Side-chain swaps in a minibinder against a lactose transporter subunit

The target was subunit IIB of a PTS lactose transporter from Bacillota, part of a system that phosphorylates sugar as it enters the cell. The site addressed by the 63-residue minibinder was a mostly helical surface bordered by a loop and a strand.

Target sequence: MKILVVCGHGLGSSFMVEMNAQEALRQLNAPSDIEVEHSDIMTASPEMADLFICGRDLAENAERLGDVLVLDNILDKAELQQKLAEKLQQLNMI

Starting binder sequence: NNGISEEELAAELEELFGEFELGLAYLAEQAEEAESEGDRRFIRRMARKHVREFLRELRRKLQ

Modelled complex:
């Protein structure tokens, strides 16, 4: 399974969310073969990942990507962990 | 860079450096909150990744 973070324009914000996502996967004891990367929304495409993570500000632009987890506050670790846990439970991965 | 003005390049570089500094500040915050050696190892790995991505983006903009 591959997760792509598209929460920002460029390096900084997407990096922060990716870092938080990897921490959340660790806390949830998720499968260790889940890959997390980040990309610019402009270069992202539906085939690049199974799940996308973005901020509310990009949610409309991200609709074309498929399965999108939307964050109201991209730096809220608890929100990210809760929403990621719900998604992984839906997918029977945790 | 073909097809980009000097002003556009300067703006893109300023944005890239600002985004890089933001990630470094976040790494510093996480390091202050680290409670285990596993946390510190993770932070070091992510720090190296951030540097590699910055250098890749810098090279791409200067081509």
């Amino acid at each position: 399974m591959k997760i792509l973070v598209v929460c920002g324009h460029g390096l900084g914000s997407s990096f922060m969310v990716e870092m938080n996502a990897q921490e959340a996967l660790r806390q949830l004891n998720a499968p260790s073969d889940i890959e997390v990367e980040h990309s610019d929304i402009m270069t992202a495409s539906p085939e690049m990942a199974d799940l996308f993570i973005c901020g509310r500000d990009l949610a409309e632009n991200a609709e074309r990507l498929g399965d999108v987890l939307v964050l109201d506050n991209i730096l809220d670790k608890a929100e990210l962990q809760q929403k990621l846990a719900e998604k992984l439970q839906q997918l029977n991965m945790i | 860079n073909n097809g980009i003005s000097e002003e556009e390049l300067a703006a893109e570089l300023e944005e890239l450096f600002g985004e890089f500094e933001l990630g470094l500040a976040y790494l510093a915050e996480q390091a202050e909150e680290a409670e285990s050696e596993g946390d510190r190892r993770f932070i070091r790995r992510m720090a190296r990744k951030h540097v590699r991505e910055f250098l890749r983006e810098l090279r791409r903009k200067l081509q």

Target residues L11, F15, M16 and M19 formed the nonpolar centre of the site. The target's H9, G10, G12 and S13 lay at one end, with E18, N20, Q22, E23, R26, E37, H38 and K77 forming a polar rim. The binder met this surface with two helices. Nothing was measured in a laboratory: every structure and every outcome was a computational prediction. Each variant was made from, and compared with, the current lead, initially the starting design.

The first variant combined M46I and H50M in binder helix 2, where M46 had rested against target F15, E18 and M19, and H50 against target L11 and F15. Recognition was predicted to deteriorate sharply. No reliable complex emerged, so the loss could not be traced to either swap.

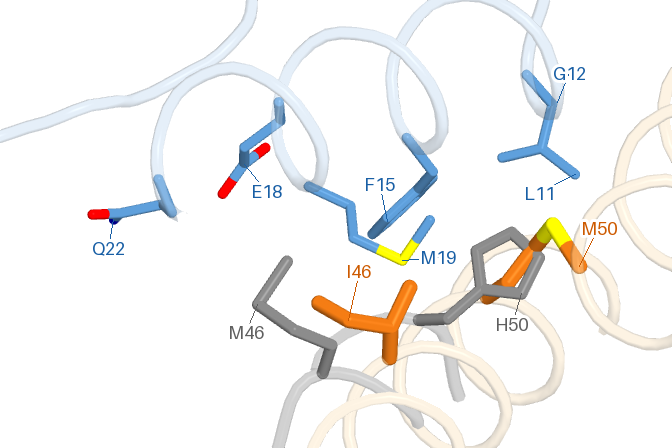
Binder swaps H50M and M46I near target L11, F15, E18 and M19, with old side chains gray, new ones orange and target residues blue. The close-ups each come from a single predicted structure, whose polar contacts are dashed; only those that persist from model to model count as bonds in the text.

E19N was paired with E53L. In helix 1, E19 had touched target L11 and G12 and hydrogen-bonded to the backbone of G12 and S13. In helix 2, E53 had bonded to target H38 while lying near the like-charged E18. This sequence was predicted to bind more loosely. N19 kept only target G12, L53 merely grazed target H38, and binder L22 lost target M16. Asparagine may have been too short to reach both backbone sites, although E53L could also have contributed.

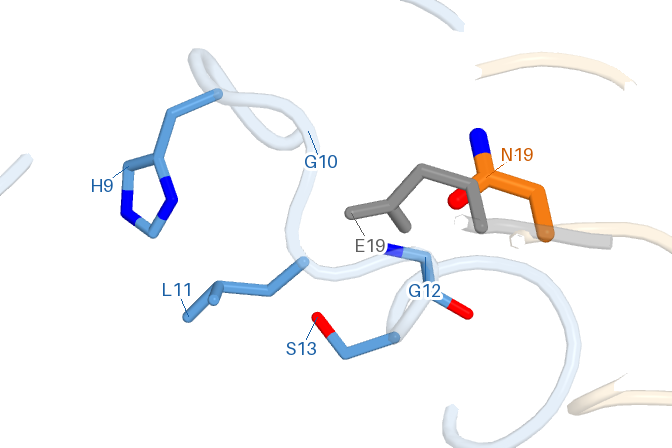
Binder swap E19N beside target L11, G12 and S13.

G38T and E53N replaced a glycine that had brushed target R26 and the glutamate between target E18 and H38. The modelled hold was essentially unchanged, and the swaps were not kept. T38 made no steady contact, while N53 lay against target H38 and retained the hydrogen bond, suggesting that this bond did not require a charge.

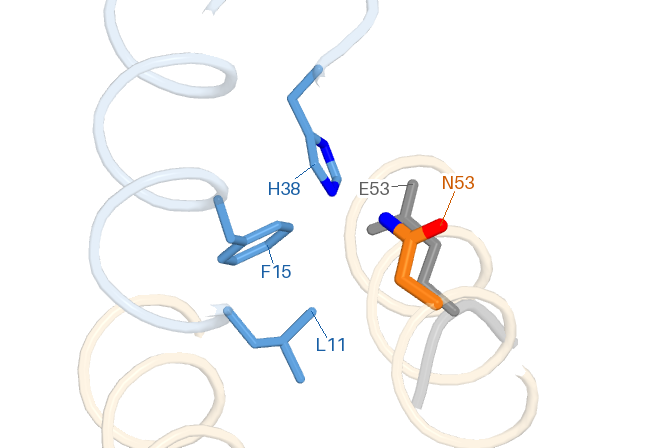
Binder swap E53N with target L11, F15 and H38.

Y26Q accompanied E53R, another replacement of that glutamate. In helix 1, Y26 had covered target M16, M19 and N20 and hydrogen-bonded to N20. Predicted recognition fell steeply, and the binder could not be placed with confidence. Losing a broad ring over two methionines was a plausible cause, but its effect was not isolated.

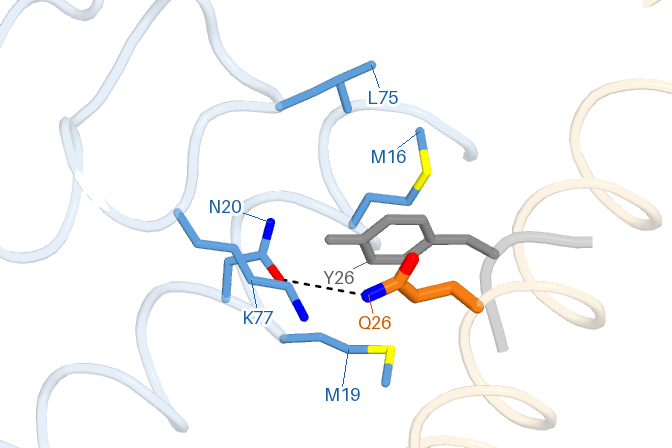
Binder swap Y26Q among target M16, M19, N20 and K77.

F20Q alone altered a helix 1 phenylalanine that had leaned on target L11. The resulting sequence was expected to bind far more loosely and gave no dependable complex. A polar amide probably could not replace the ring's nonpolar packing, whether against the target or within the binder.

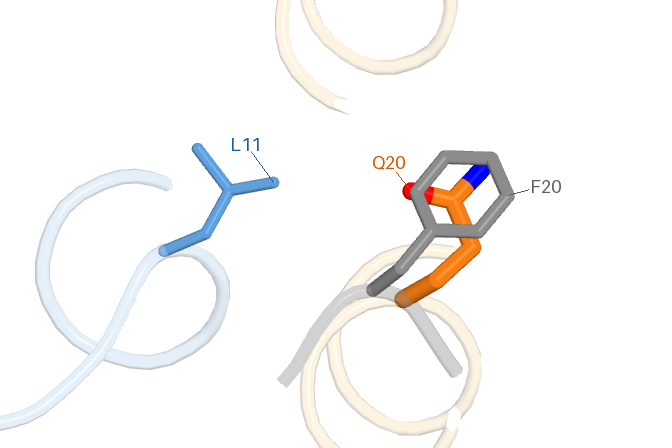
Binder swap F20Q next to target L11.

L27Y and E53D changed a helix 1 leucine seated on target F15 and M19 and the glutamate bonded to target H38. The computed hold loosened greatly, leaving no trustworthy arrangement to inspect. Tyrosine may have been too bulky or polar for the centre of the site, though this pair did not separate the two swaps.

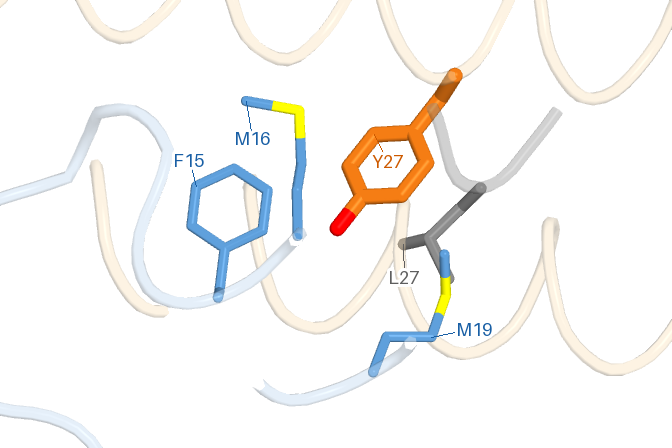
Binder swap L27Y with target F15, M16 and M19.

F20Y added a hydroxyl to the ring on target L11, while I43M replaced a helix 2 residue that had scarcely reached target M19. Recognition was predicted to deteriorate. Y20 still met target L11 and M43 now lay against target M19, so the contacts did not explain the decline.

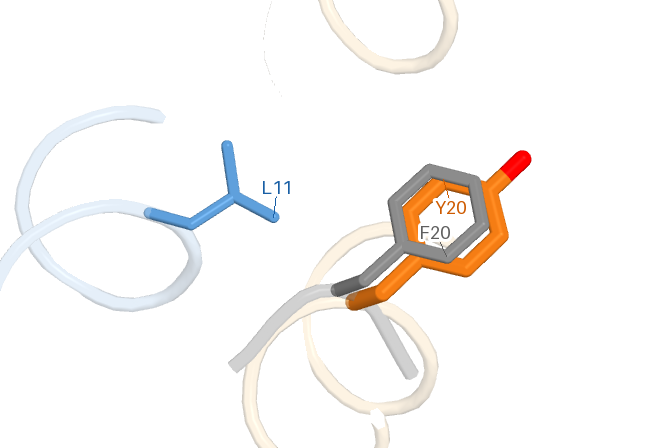
Binder swap F20Y beside target L11.

I43V shortened the same isoleucine near target M19, and H50F replaced the histidine over target L11 and F15. This sequence was predicted to bind more tightly and became the current lead. V43 still only skimmed target M19, whereas F50 covered target L11, G12 and F15. Binder F42 also gained target R26, and binder M46 gained target Q22. A wholly nonpolar ring probably suited this patch better than histidine, although V43 may have shared the credit.

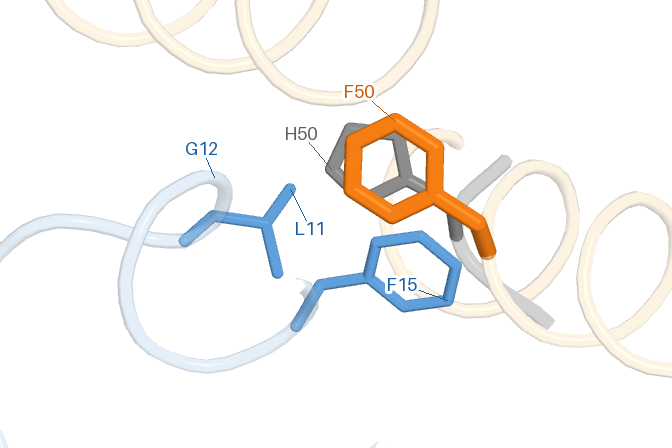
Binder swap H50F with target L11, G12 and F15.

Y26L and F42R removed two rings: Y26 had lain across target M16, M19 and N20, and F42, in helix 2, across target M19, Q22, E23 and R26. The modelled hold weakened severely, and no reliable complex formed. Both swaps may have reduced the cover over target M19, and the arginine may have been repelled by target R26.

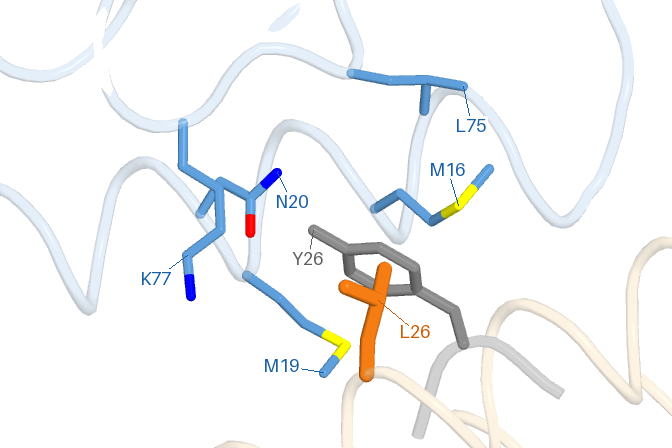
Binder swap Y26L among target M16, M19, N20 and K77.

E19L came with L22Y in helix 1. E19 had touched target G10, L11 and G12 and bonded to the backbone of G12 and S13, while L22 had met target M16. Recognition was expected to deteriorate greatly, and the binder's position became uncertain. Leucine's side chain could not make those hydrogen bonds, a likely cost, and tyrosine may have added crowding.

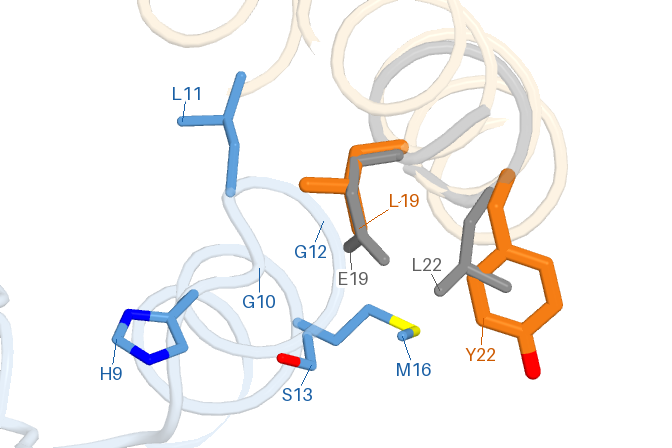
Binder swaps E19L and L22Y, overlaid on the earlier design's pose, near target G12, S13 and M16.

E15H and E19Q replaced two helix 1 glutamates, the first without a steady partner and the second bonded to the backbone of target G12 and S13. The sequence was predicted to bind more tightly, and both swaps entered the current lead. H15 lightly touched target H9 and G10. Q19 preserved the old contacts and added a hydrogen bond to the backbone of target H9. Glutamine, with the reach of glutamate and the ability to donate hydrogen bonds, plausibly suited this backbone, though neither swap was tested alone.

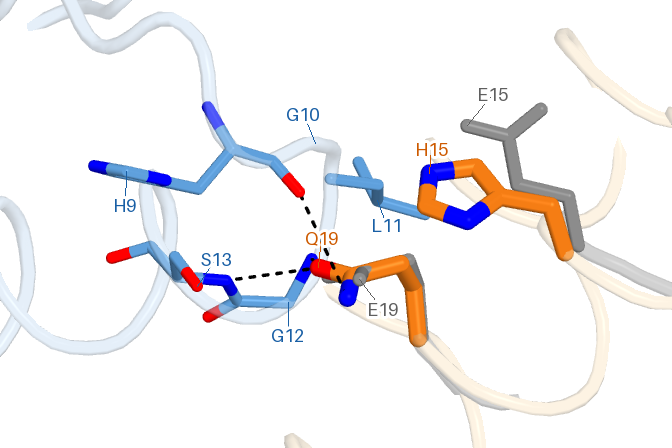
Binder swaps E19Q and E15H along target H9 to S13.

E53D by itself shortened the acid that had rested on target H38, close to the negative E18 and E37. The computed hold tightened, and this variant became the current lead. D53 stayed on target H38 and near E18 but was no longer close to E37. Binder L16 gained target L11, while binder Q19 lost its bond to target H9. Reduced repulsion or a small shift in packing may have helped. The result also pointed to L27Y as the likelier liability in their earlier pairing, albeit on a different background.

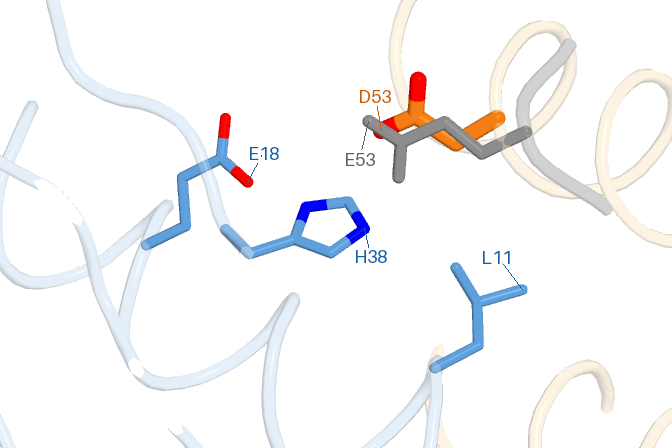
Binder swap E53D with target L11, E18 and H38.

G23L enlarged a helix 1 glycine that had just reached target G12 and F15, and F42Y modified the ring spanning target M19, Q22, E23 and R26. Predicted recognition deteriorated sharply, with no dependable placement of the binder. The glycine may have allowed a close approach that leucine blocked, but harm from the new hydroxyl could not be excluded.

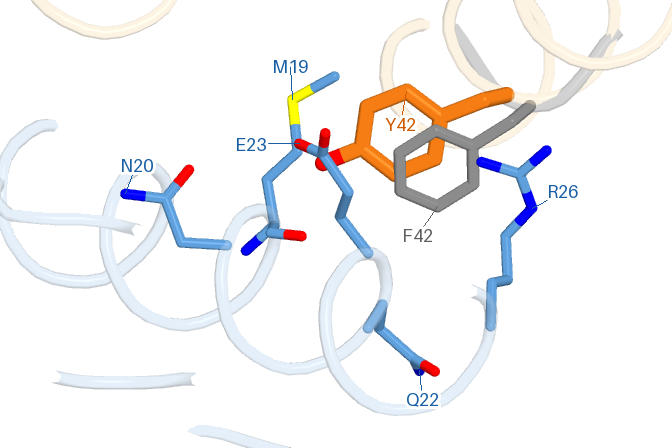
Binder swap F42Y, overlaid on the earlier design's pose, near target M19, Q22, E23 and R26.

F42I and F50I exchanged that same ring, and the one over target L11 and F15, for branched aliphatic side chains. This sequence was expected to bind far more loosely and yielded no credible complex. Nonpolar character alone was apparently insufficient at one or both positions.

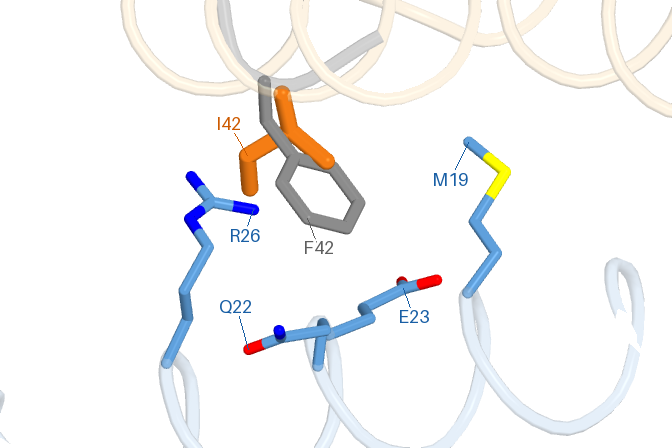
Binder swap F42I, overlaid on the earlier design's pose, with target M19, Q22, E23 and R26.

H15F was combined with D53K. In the current lead, H15 hydrogen-bonded to the backbone of target H9, and D53 lay on target H38 near E18. The modelled hold loosened. K53 nevertheless formed salt bridges with target E18 and E37 and bonded to H38, and binder K49 gained a bond to the backbone of target V36. The binder's new F15 touched target G10 but lacked the histidine's bond, and binder L16 lost target L11. These losses may have outweighed the salt bridges, which often contribute little when exposed to water.

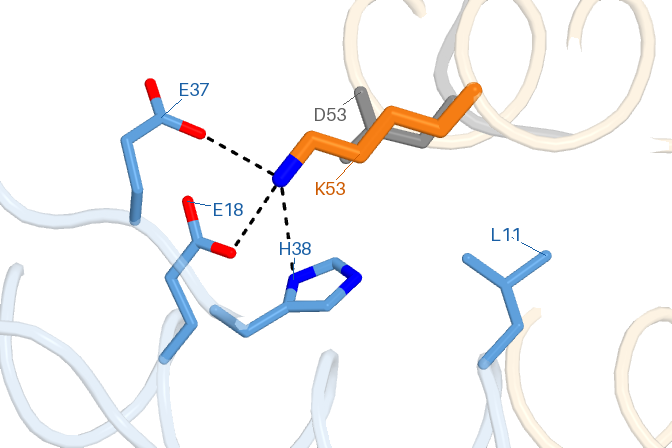
Binder swap D53K near target E18, E37 and H38.

H15S and D53H altered the same two residues, the partners of target H9 and H38. Recognition was predicted to deteriorate greatly. S15 had no lasting contact, H53 remained on target H38, and binder L16 again lost target L11. Weaker anchoring near the target loop was a possible cause, although the contacts did not explain the size of the drop.

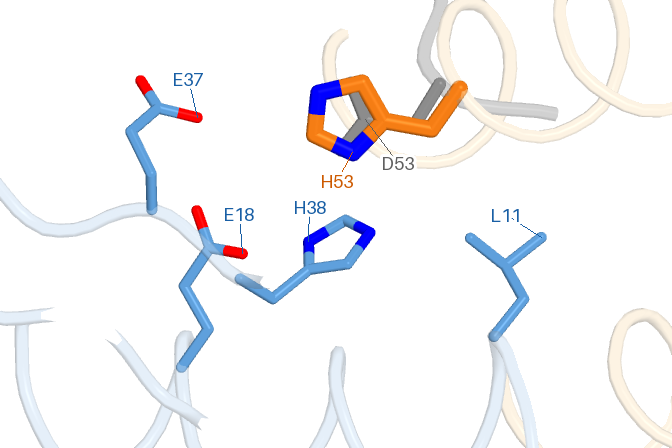
Binder swap D53H near target E18, E37 and H38.

L16D and Y26K introduced charges in helix 1, where leucine had met target L11 and tyrosine had covered target M16, M19 and N20. The sequence was predicted to bind much more loosely, with no reliable bound arrangement. Burying either charge against nonpolar side chains was probably costly.

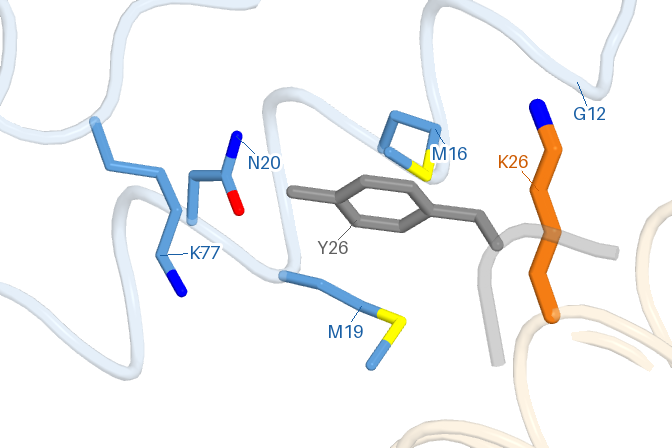
Binder swap Y26K among target M16, M19, N20 and K77.

M46T and F54Y both lay in helix 2, where M46 had contacted target F15, M19 and Q22, and F54 target L11. The computed hold loosened greatly. T46 kept target F15 and M19 but not Q22, while Y54 still touched target L11. Elsewhere, binder Y26 lost its packing against target N20, binder Q30 its bond to target K77, and binder F42 its contact with target E23. Threonine, short and less suited to helices, may have shifted the interface, though the added hydroxyl could also have mattered.

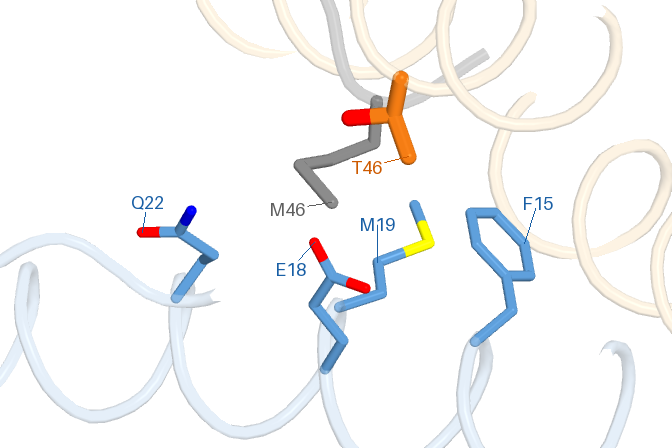
Binder swap M46T with target F15, E18, M19 and Q22.

The best design overall carried E15H, E19Q, I43V, H50F and E53D. Its interface was modelled with confidence, and it was predicted to bind far better than the starting design.

Final binder sequence: NNGISEEELAAELEHLFGQFELGLAYLAEQAEEAESEGDRRFVRRMARKFVRDFLRELRRKLQ

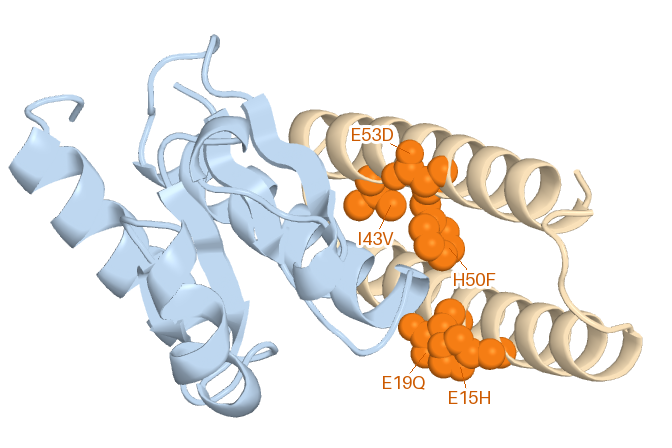
The final complex, with the target pale blue, the binder pale orange and side chains that differ from the start as orange spheres.

Taken together, the predictions favored a close nonpolar cover over target L11, F15, M16 and M19. The binder supplied it through aromatic F20, Y26, F42, F50 and F54 and aliphatic L16, L22, L27, V43 and M46, with little bulk at position 23. Of these, only position 20 was tested alone. Along the backbone of target H9 to S13, the predictions favored hydrogen-bonding side chains with enough reach, namely binder H15 and Q19. At the rim they preferred aspartate to glutamate at binder position 53, beside target H38. Binder Q30 bonded to target K77, binder D39 paired with target R26, and binder K49 with target E18 and E37, though none of the three was varied.

The predictions disfavored variants that put polar or charged groups into the nonpolar cover, traded its rings for aliphatic chains, or turned its phenylalanines or leucines into tyrosine. Variants that shortened binder M46 or gave up hydrogen bonds to the backbone of target G12 and S13 also fared poorly, and extra salt bridges at the rim did not ensure tighter predicted binding.